Reshaping an antibody interface against dihydroorotate dehydrogenase

The starting design was an antibody Fv whose heavy and light chains sat against a largely helical face of the target, a Hyphomicrobiales protein listed as dihydroorotate dehydrogenase, possibly a single domain. All structures and binding effects described here were computed, and none was measured in a laboratory.

Target sequence: MEDTELPVLIYTTFASLDDAKTVGGALVDARLAACVNVFPGMVSIYQWEGVRETADEVAMIVKTRAGLTDAVLTEVKRLHPYEVPALLVLPTQGGGAEYCAWIVEETQAGPQGGRV

Starting design: VH: DVQLQESGPSLVKPSQTLSLTCSVTGDSISDDEWSWIRKFPGNRLEYMGYVLDEEFLAYNPSLKSRISITRDTSKNQYYLDLNSVTTEDTATYYCANGKLKYWGQGTLVTVSA VL: DIVLTQSPATLSVTPGNSVSLSCRASQSVSKLFHWYQQKSHESPRLLIKFASRSESGIPSRFSGSGSGTDFTLSINSVETEDFGMYFCQQVYTLIPTFGGGTKLEIK

In silico complex, binder last:
């Protein structure tokens, strides 16, 4: 049985640093994430309609507890400027005990509305 | 492609529970947040709350002790229960998806003796 | 809680003229901000998302601007079908809030 307190990483990307900081800040303020890591200077390489394209983008990793996975995915979809954003869930096998406990502590219900 | 429709009573007596159903077609309710919004006489909108699942939902603090939003994925429906209503709860009630792109037609609920 | 203050409460305009509607947030919401139109006997319709992005199917005469705390909806050359209520909304918080609305009416 999976532990809902295990850390999970959620990967997404943005066109700009400002967009990443906006969405990341909203997630942390809502206590849906303990923190986010934002990485500017990412280059995306992909095929689009038979043409290889290159784009400058920003990566973001959301650090949260596994029990909030669906809530984070839904909230990122709601706030993300892309219609179909990259959203990938990377489960963990745990980590440093104090850091994992901090993730759980920071993702408890906040003062803004109820949680069950 | 996604359609929402509110159903329930149009008249509720003070102190009773207002119960509404939103029926969703064209998509599964498992894949989104689902919201209730109301519009008072005088055109003020109030976001009431949403449900994602049984573990994650949120309610407007002004309604927190009185509101319950639930879902039934087997019927593709979600529900509003608002307890202990007063005449100040008279409003048009809308269901909508999490992005508030798709809205029901709205149902007027009058709270009156 | 983030309070949105819309001004003016009522705006009377002759069709063909242009108008601007204002919404101010009590604290920064960055660009996590939307505009809705609601005509009589209809459900709200999303017009502008993320402060400045038009929703699909919205006439080009509608545009939005702003970031942080001050936001504007502009309607170039108002048409008769544009009369009704306009609401701003912040979506920064899990429980969004709406402004009090601006009624756009014929002069």
């Amino acid at each position: 049985m999976e532990d809902t307190e295990l850390p999970v990483l959620i990967y997404t990307t943005f066109a700009s640093l400002d967009d990443a900081k906006t969405v990341g800040g909203a997630l942390v303020d809502a206590r849906l994430a303990a923190c986010v890591n934002v990485f500017p200077g990412m280059v995306s390489i992909y095929q689009w309609e038979g043409v290889r394209e290159t784009a400058d983008e920003v990566a973001m990793i959301v650090k949260t507890r596994a029990g909030l996975t669906d809530a984070v995915l839904t909230e990122v979809k709601r706030l993300h400027p892309y219609e179909v954003p990259a959203l990938l869930v990377l489960p963990t096998q745990g980590g440093g005990a104090e850091y994992c406990a901090w993730i759980v502590e920071e993702t408890q219900a906040g003062p803004q509305g109820g949680r069950v | 492609d996604v359609q929402l429709q509110e159903s329930g009573p149009s008249l509720v007596k003070p102190s009773q529970t207002l119960s509404l159903t939103c029926s969703v077609t064209g998509d599964s309710i498992s894949d989104d947040e689902w919201s209730w919004i109301r519009k008072f006489p005088g055109n003020r909108l109030e976001y009431m709350g949403y449900v994602l699942d049984e573990e994650f939902l949120a309610y407007n603090p002004s309604l927190k002790s009185r509101i319950s939003i639930t879902r039934d994925t087997s019927k593709n429906q979600y529900y509003l229960d608002l307890n202990s209503v007063t005449t100040e709860d008279t409003a048009t009630y809308y269901c909508a998806n999490g992005k508030l792109k798709y809205w029901g037609q709205g149902t007027l609920v009058t709270v009156s003796a | 809680d983030i309070v949105l203050t819309q001004s003016p409460a009522t705006l009377s305009v002759t069709p063909g003229n242009s108008v601007s509607l204002s919404c101010r947030a009590s604290q920064s919401v960055s660009k996590l901000f939307h505009w809705y139109q609601q005509k009589s006997h209809e459900s709200p319709r999303l017009l502008i998302k993320f402060a400045s992005r038009s929703e699909s199917g919205i006439p080009s005469r509608f545009s939005g601007s702003g970031s942080g705390t001050d936001f504007t909806l502009s309607i170039n050359s108002v048409e008769t079908e544009d009369f009704g209520m306009y609401f701003c909304q912040q979506v920064y918080t899990l429980i969004p809030t709406f402004g009090g609305g601006t009624k756009l009416e014929i002069k």

Numbering runs sequentially along each chain rather than following an antibody scheme. Binder residues are labelled heavy or light, and all others belong to the target.

The heavy chain lay along the helix bearing Asp70, Ala71, Thr74 and Arg78, with heavy Glu33 near the like-charged Glu75. The light chain covered a second helix, from Thr22 to Ala30, and reached the loop at His80 and Pro81. This design was the first baseline for comparison.

The first candidate combined light Phe50→Leu in CDR-L2 with light Thr93→Ile in CDR-L3. Predicted affinity fell sharply, and both were discarded. The phenylalanine had rested against Leu79, His80 and Pro81, while the threonine's backbone had hydrogen-bonded to Arg78. Losing a broad aromatic face may have mattered, but the candidate could not be placed reliably enough to tell.

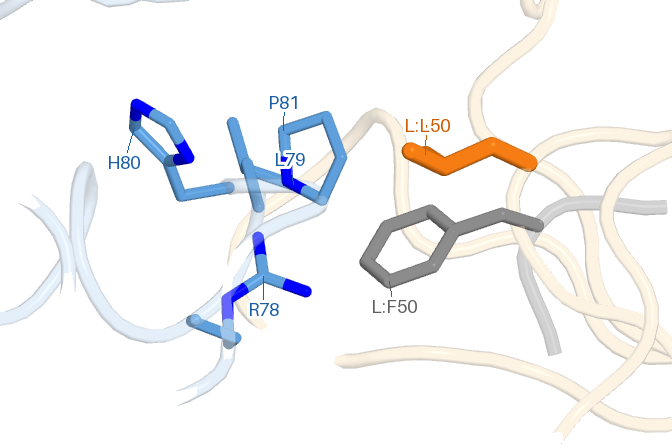
Light Phe50→Leu is shown near Leu79, His80 and Pro81, with the old side chain gray, the new one orange and target residues blue. Here and below, any dashes link polar atoms that lie close in one sampled model; the discussion ignores those that don't recur across predictions.

Heavy Leu57→Tyr in CDR-H2, paired with light Leu94→Trp in CDR-L3, gave a much poorer predicted binder and was not kept. The tyrosine traded Val116 for Gly114 and Arg115, adding a main-chain hydrogen bond to Gly114. The tryptophan retained Ala30 and reached Leu32 and Pro111, but left Glu75. Its large ring may have fitted poorly between the helices.

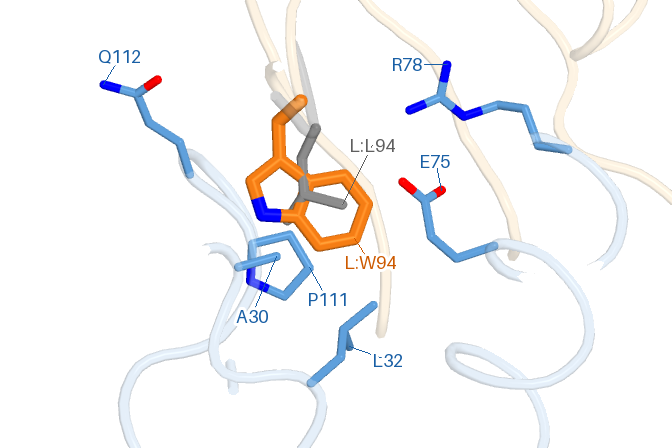
Light Leu94→Trp is shown with Ala30, Leu32, Glu75 and Pro111.

With heavy Glu55→Leu and heavy Ala58→Leu, both in CDR-H2, the ranking was essentially unchanged, so the baseline stood. Heavy position 55 had no lasting contact in either form, and heavy Leu58 only brushed Gln112 and Gly113. Contacts shifted elsewhere, but these greasy side chains apparently found little to bury against.

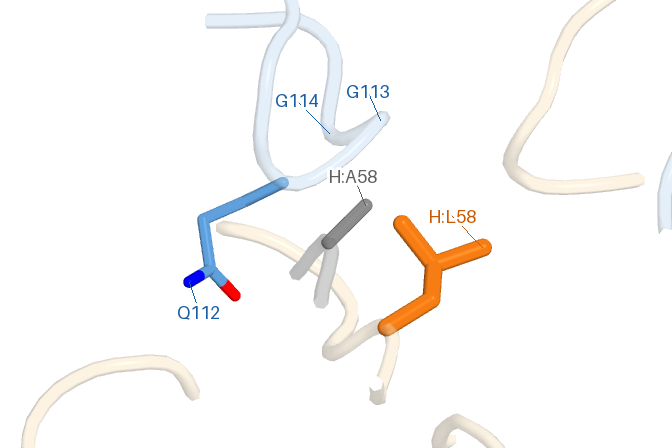
Heavy Ala58→Leu is shown beside Gln112, Gly113 and Gly114.

A candidate carrying heavy Leu57→Phe and light Tyr92→Phe ranked far lower and was set aside. The leucine had touched Val116, while the CDR-L3 tyrosine had lain against Ala26 and Asp29 and hydrogen-bonded to Asp29. Phenylalanine lacks the tyrosine hydroxyl, a plausible cost, although no dependable model of the complex emerged and either change could have been responsible.

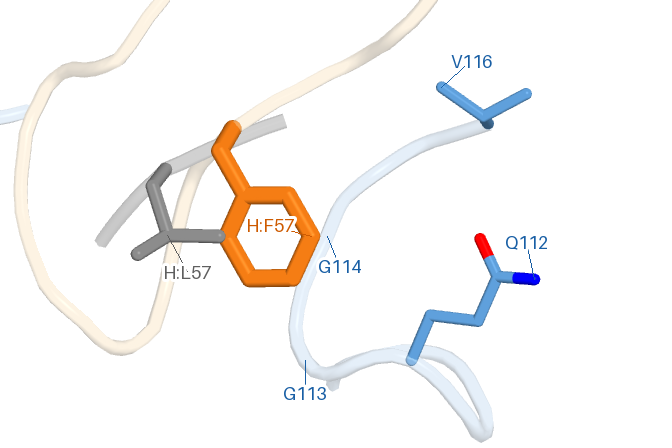
Heavy Leu57→Phe is shown near Gly113, Gly114 and Val116.

Light Val91→Ala and light Thr93→Lys, both in CDR-L3, lowered predicted affinity and were not adopted. Both positions kept their backbone hydrogen bonds to Arg78, so the contacts did not explain the decline. A positive lysine near that arginine may have been unfavorable.

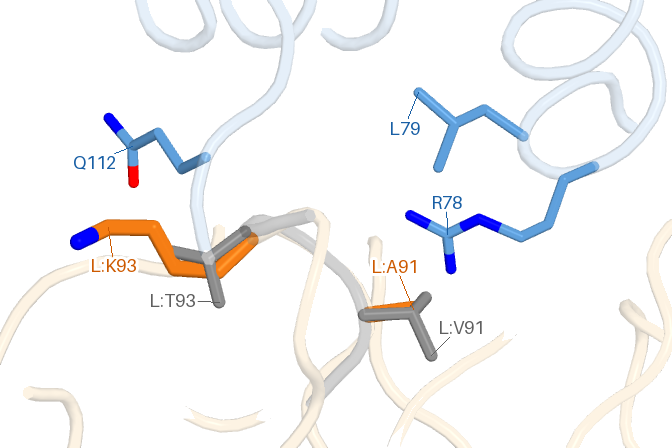
Light Val91→Ala and light Thr93→Lys are shown with Arg78 and Leu79.

Light Val91→Ala was then paired with heavy Glu33→His in CDR-H1. This candidate was a better predicted binder and became the baseline. The histidine preserved contact with Thr74, added contact with Arg78 and removed a negative charge from beside Glu75, while the alanine kept its backbone bond to Arg78. Relief of repulsion was a likely explanation, though neither change was tested alone.

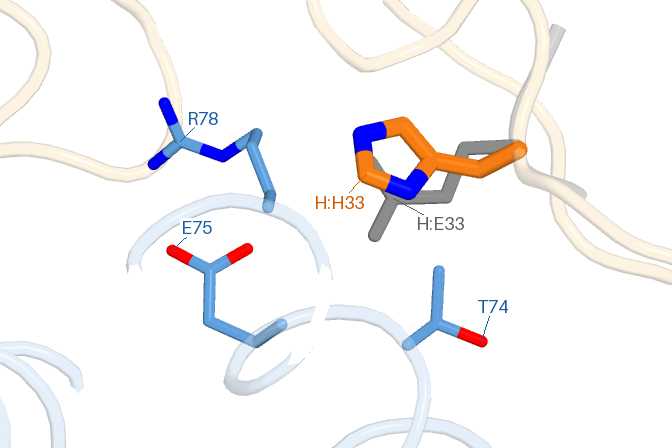
Heavy Glu33→His is shown with Thr74, Glu75 and Arg78.

Heavy Tyr50→Phe and heavy Phe56→Arg, both in CDR-H2, made binding much less likely by the model, and the pair was rejected. Heavy Phe50 gained contact with Thr74, but the arginine merely grazed Asp70 and Thr74, whereas the ring it replaced had covered Gly67, Leu68, Ala71 and Val116. Light Lys31 gained a salt bridge to Asp18 and light Ser30 left Thr22, suggesting that the whole Fv had shifted.

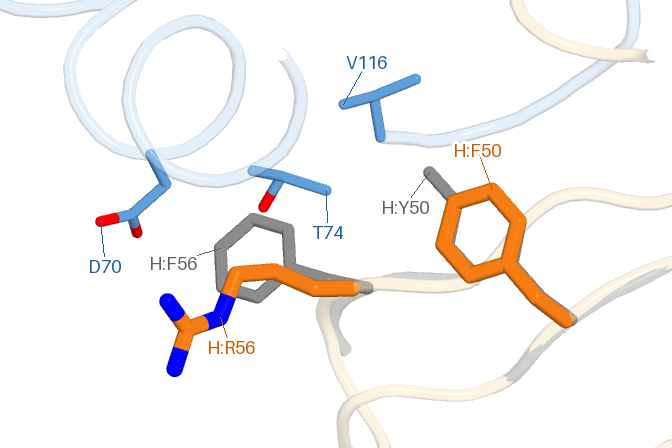
Heavy Phe56→Arg and heavy Tyr50→Phe are shown near Asp70, Thr74 and Val116, with the old binder laid onto the new pose.

The next candidate, heavy Leu52→Tyr in CDR-H2 with heavy Gly98→Glu in CDR-H3, ranked far below the baseline and was dropped. The leucine had fitted against Asp70 and Thr74, but the tyrosine made only glancing contact with Thr74. The glutamate met Lys77, where the glycine had skimmed Arg78. Either larger side chain may have disturbed the fit along this helix.

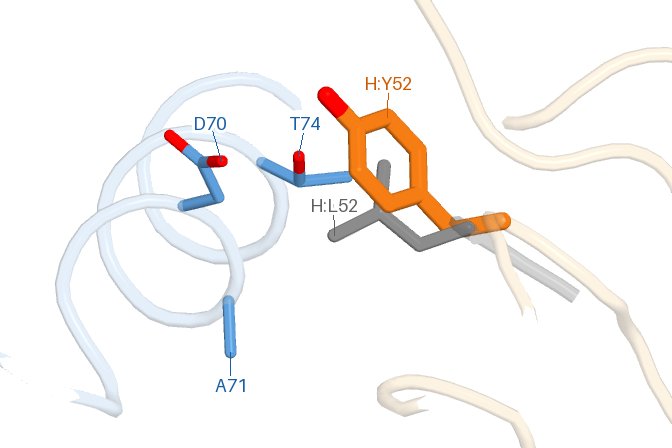
Heavy Leu52→Tyr is shown with Asp70, Ala71 and Thr74.

Predicted affinity fell steeply with heavy Leu52→Thr and light Tyr92→Ala, and neither was retained. The changes shortened the side chain facing Asp70 and Thr74 and removed the ring and hydroxyl facing Ala26 and Asp29. Lost packing on both helices was a reasonable inference, but the position of the Fv was too uncertain to confirm it.

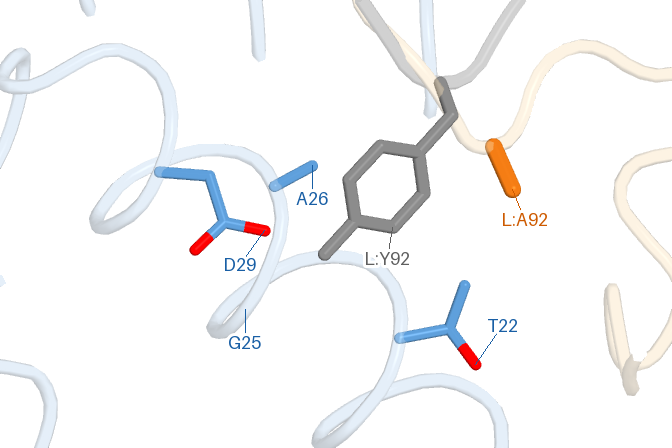
Light Tyr92→Ala is shown with Thr22, Gly25, Ala26 and Asp29.

Heavy Leu57→Gly with light Leu94→Phe was a much poorer predicted binder, leaving the baseline in place. The glycine formed a main-chain hydrogen bond with Gly114, which the leucine had only brushed. The phenylalanine kept Ala30 and Glu75 and added Leu32. These gains did not account for the result; a looser CDR-H2 or an awkward aromatic fit might have outweighed them.

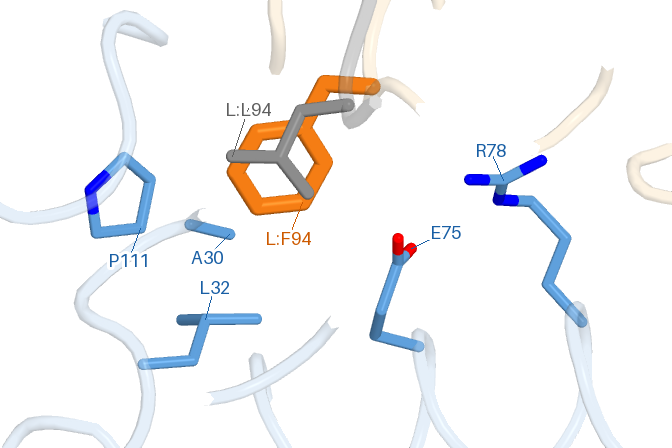
Light Leu94→Phe is shown with Ala30, Leu32 and Glu75.

Heavy Phe56→Arg was tried again, with heavy Glu54→Asp in the same loop. Predicted affinity rose, and both entered the baseline. The arginine now lay against Leu68 and Ala71 and hydrogen-bonded to the backbone of Gly67, an interaction unavailable to a phenylalanine side chain. Heavy His33 gained a hydrogen bond to Thr74, and heavy Lys99 one to the Lys77 backbone. Heavy position 54 made no persistent contact before or after. Given its earlier result, the arginine's value seemed to depend on its neighbors.

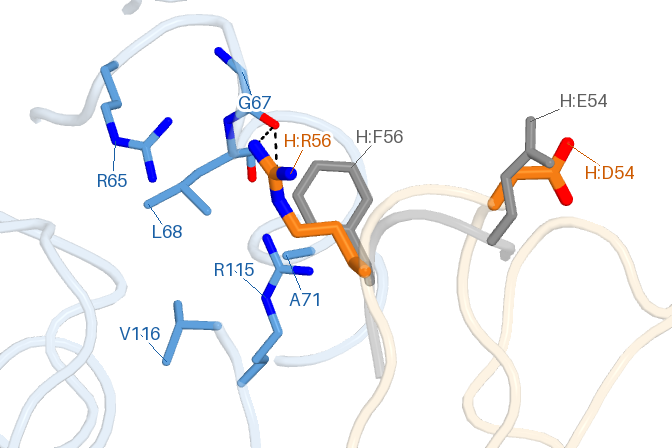
Heavy Phe56→Arg and heavy Glu54→Asp are shown near Gly67, Leu68 and Ala71.

Heavy Leu57→Met together with light Ser30→Gly in CDR-L1 ranked higher and was carried forward. Heavy position 57 had no stable contact in either form, and the glycine retained only a trace of the serine's contact with Thr22. Light Tyr92, however, now reached Thr22 and hydrogen-bonded to the Gly25 backbone, and light Arg53 bonded to the Pro81 backbone. Heavy His33 lost its Thr74 hydrogen bond and Arg78 contact, while heavy Asp53 was no longer close to Asp70. Removing the serine may have let the light chain settle closer.

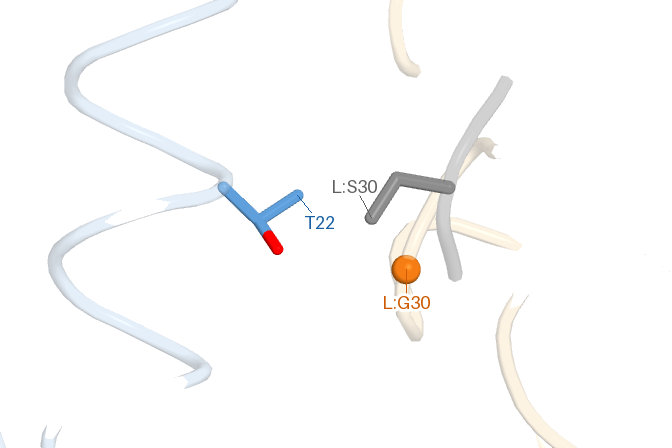
Light Ser30→Gly is shown beside Thr22.

By the model, heavy Gly98→Thr with heavy Lys99→Asp in CDR-H3 was less likely to bind, and the pair was not kept. The threonine made fuller contact with Arg78, but the aspartate lost the lysine's packing on Arg78 and its bond to the Lys77 backbone. Although an acid might seem suited to these basic residues, lysine's reach and ability to donate a hydrogen bond may have mattered more.

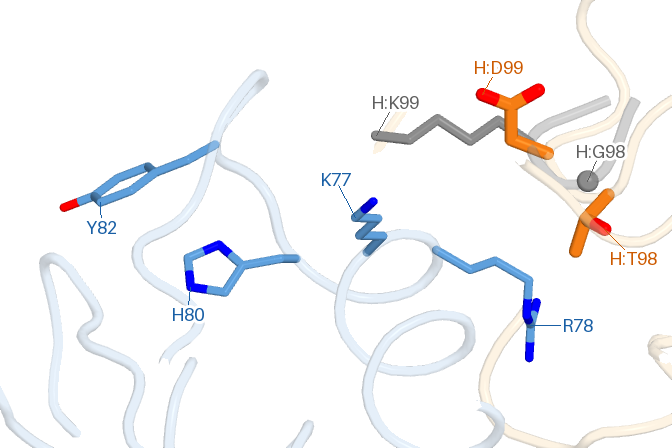
Heavy Lys99→Asp and heavy Gly98→Thr are shown with Lys77, Arg78 and His80.

Heavy Tyr50→Leu and heavy Arg56→Asp produced a poorer predicted binder and were discarded. Heavy position 50 had no sustained contact either way. The aspartate, short and unable to donate to a carbonyl, lost the Gly67 bond and only skimmed Leu68 and Val116. Heavy Leu52 also left Thr74 and light Leu94 left Glu75, suggesting a wider loosening.

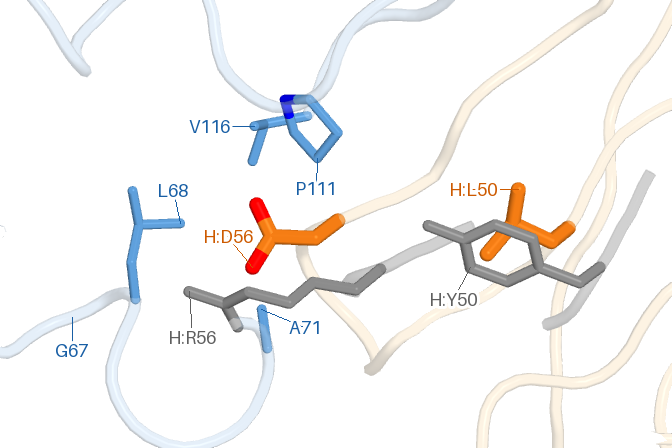
Heavy Arg56→Asp and heavy Tyr50→Leu are shown near Gly67, Leu68 and Val116.

A candidate with heavy Asp31→Trp in CDR-H1 and light Leu94→Asp ranked far lower, and the baseline was retained. The tryptophan preserved a backbone bond to Lys77 and added contact with Leu73. The new aspartate gave up the leucine's packing on Ala30 and Glu75, making only slight contact with Glu75 and Arg78. Replacing a nonpolar side chain with an acid beside Glu75 was a plausible cost.

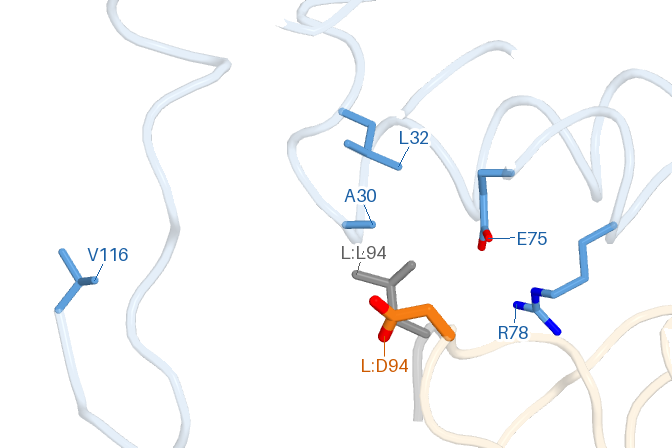
Light Leu94→Asp is shown with Ala30, Glu75 and Arg78.

The best design overall carried heavy Glu33→His, Glu54→Asp, Phe56→Arg and Leu57→Met on one chain, and light Ser30→Gly and Val91→Ala on the other. It was a far better predicted binder than the start, with a confidently modelled interface.

Final design: VH: DVQLQESGPSLVKPSQTLSLTCSVTGDSISDDHWSWIRKFPGNRLEYMGYVLDDERMAYNPSLKSRISITRDTSKNQYYLDLNSVTTEDTATYYCANGKLKYWGQGTLVTVSA VL: DIVLTQSPATLSVTPGNSVSLSCRASQSVGKLFHWYQQKSHESPRLLIKFASRSESGIPSRFSGSGSGTDFTLSINSVETEDFGMYFCQQAYTLIPTFGGGTKLEIK

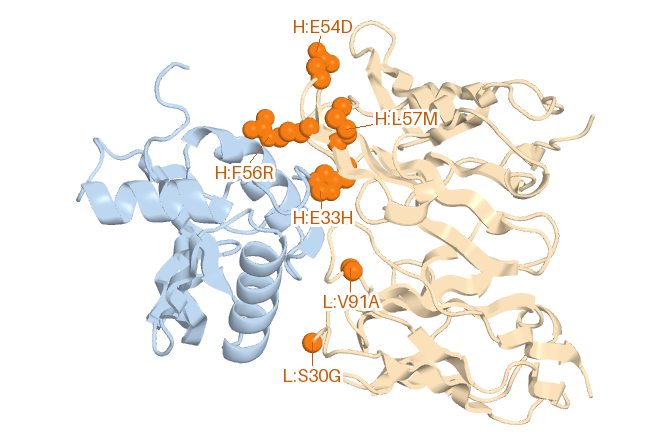
The final complex is shown with the target pale blue, the binder pale orange and the side chains that differ from the start as orange spheres.

The predictions favored a binder that gripped both helices and hydrogen-bonded to exposed target backbone. On the heavy chain, that meant histidine rather than an acid at 33, leucine at 52 against Ala71 and Thr74, and long hydrogen-bond donors at 56 and 99, reaching Gly67 and Lys77. On the light chain, they favored tyrosine at 92 along Thr22 to Asp29, perhaps helped by glycine at 30, with leucine at 94 against Ala30 and Glu75. Light Phe50 and light Arg53 held the Pro81 loop, while the backbones of light positions 91 and 93 engaged Arg78.

Since changes came in pairs, the cautions are inferences. The predictions disfavored acids beside Glu75 or at heavy 56 and 99, aromatic rings at light 94, and a larger or smaller residue at heavy 52. Candidates that gave up the aromatic ring of light Phe50 or the hydroxyl of light Tyr92 also ranked far lower.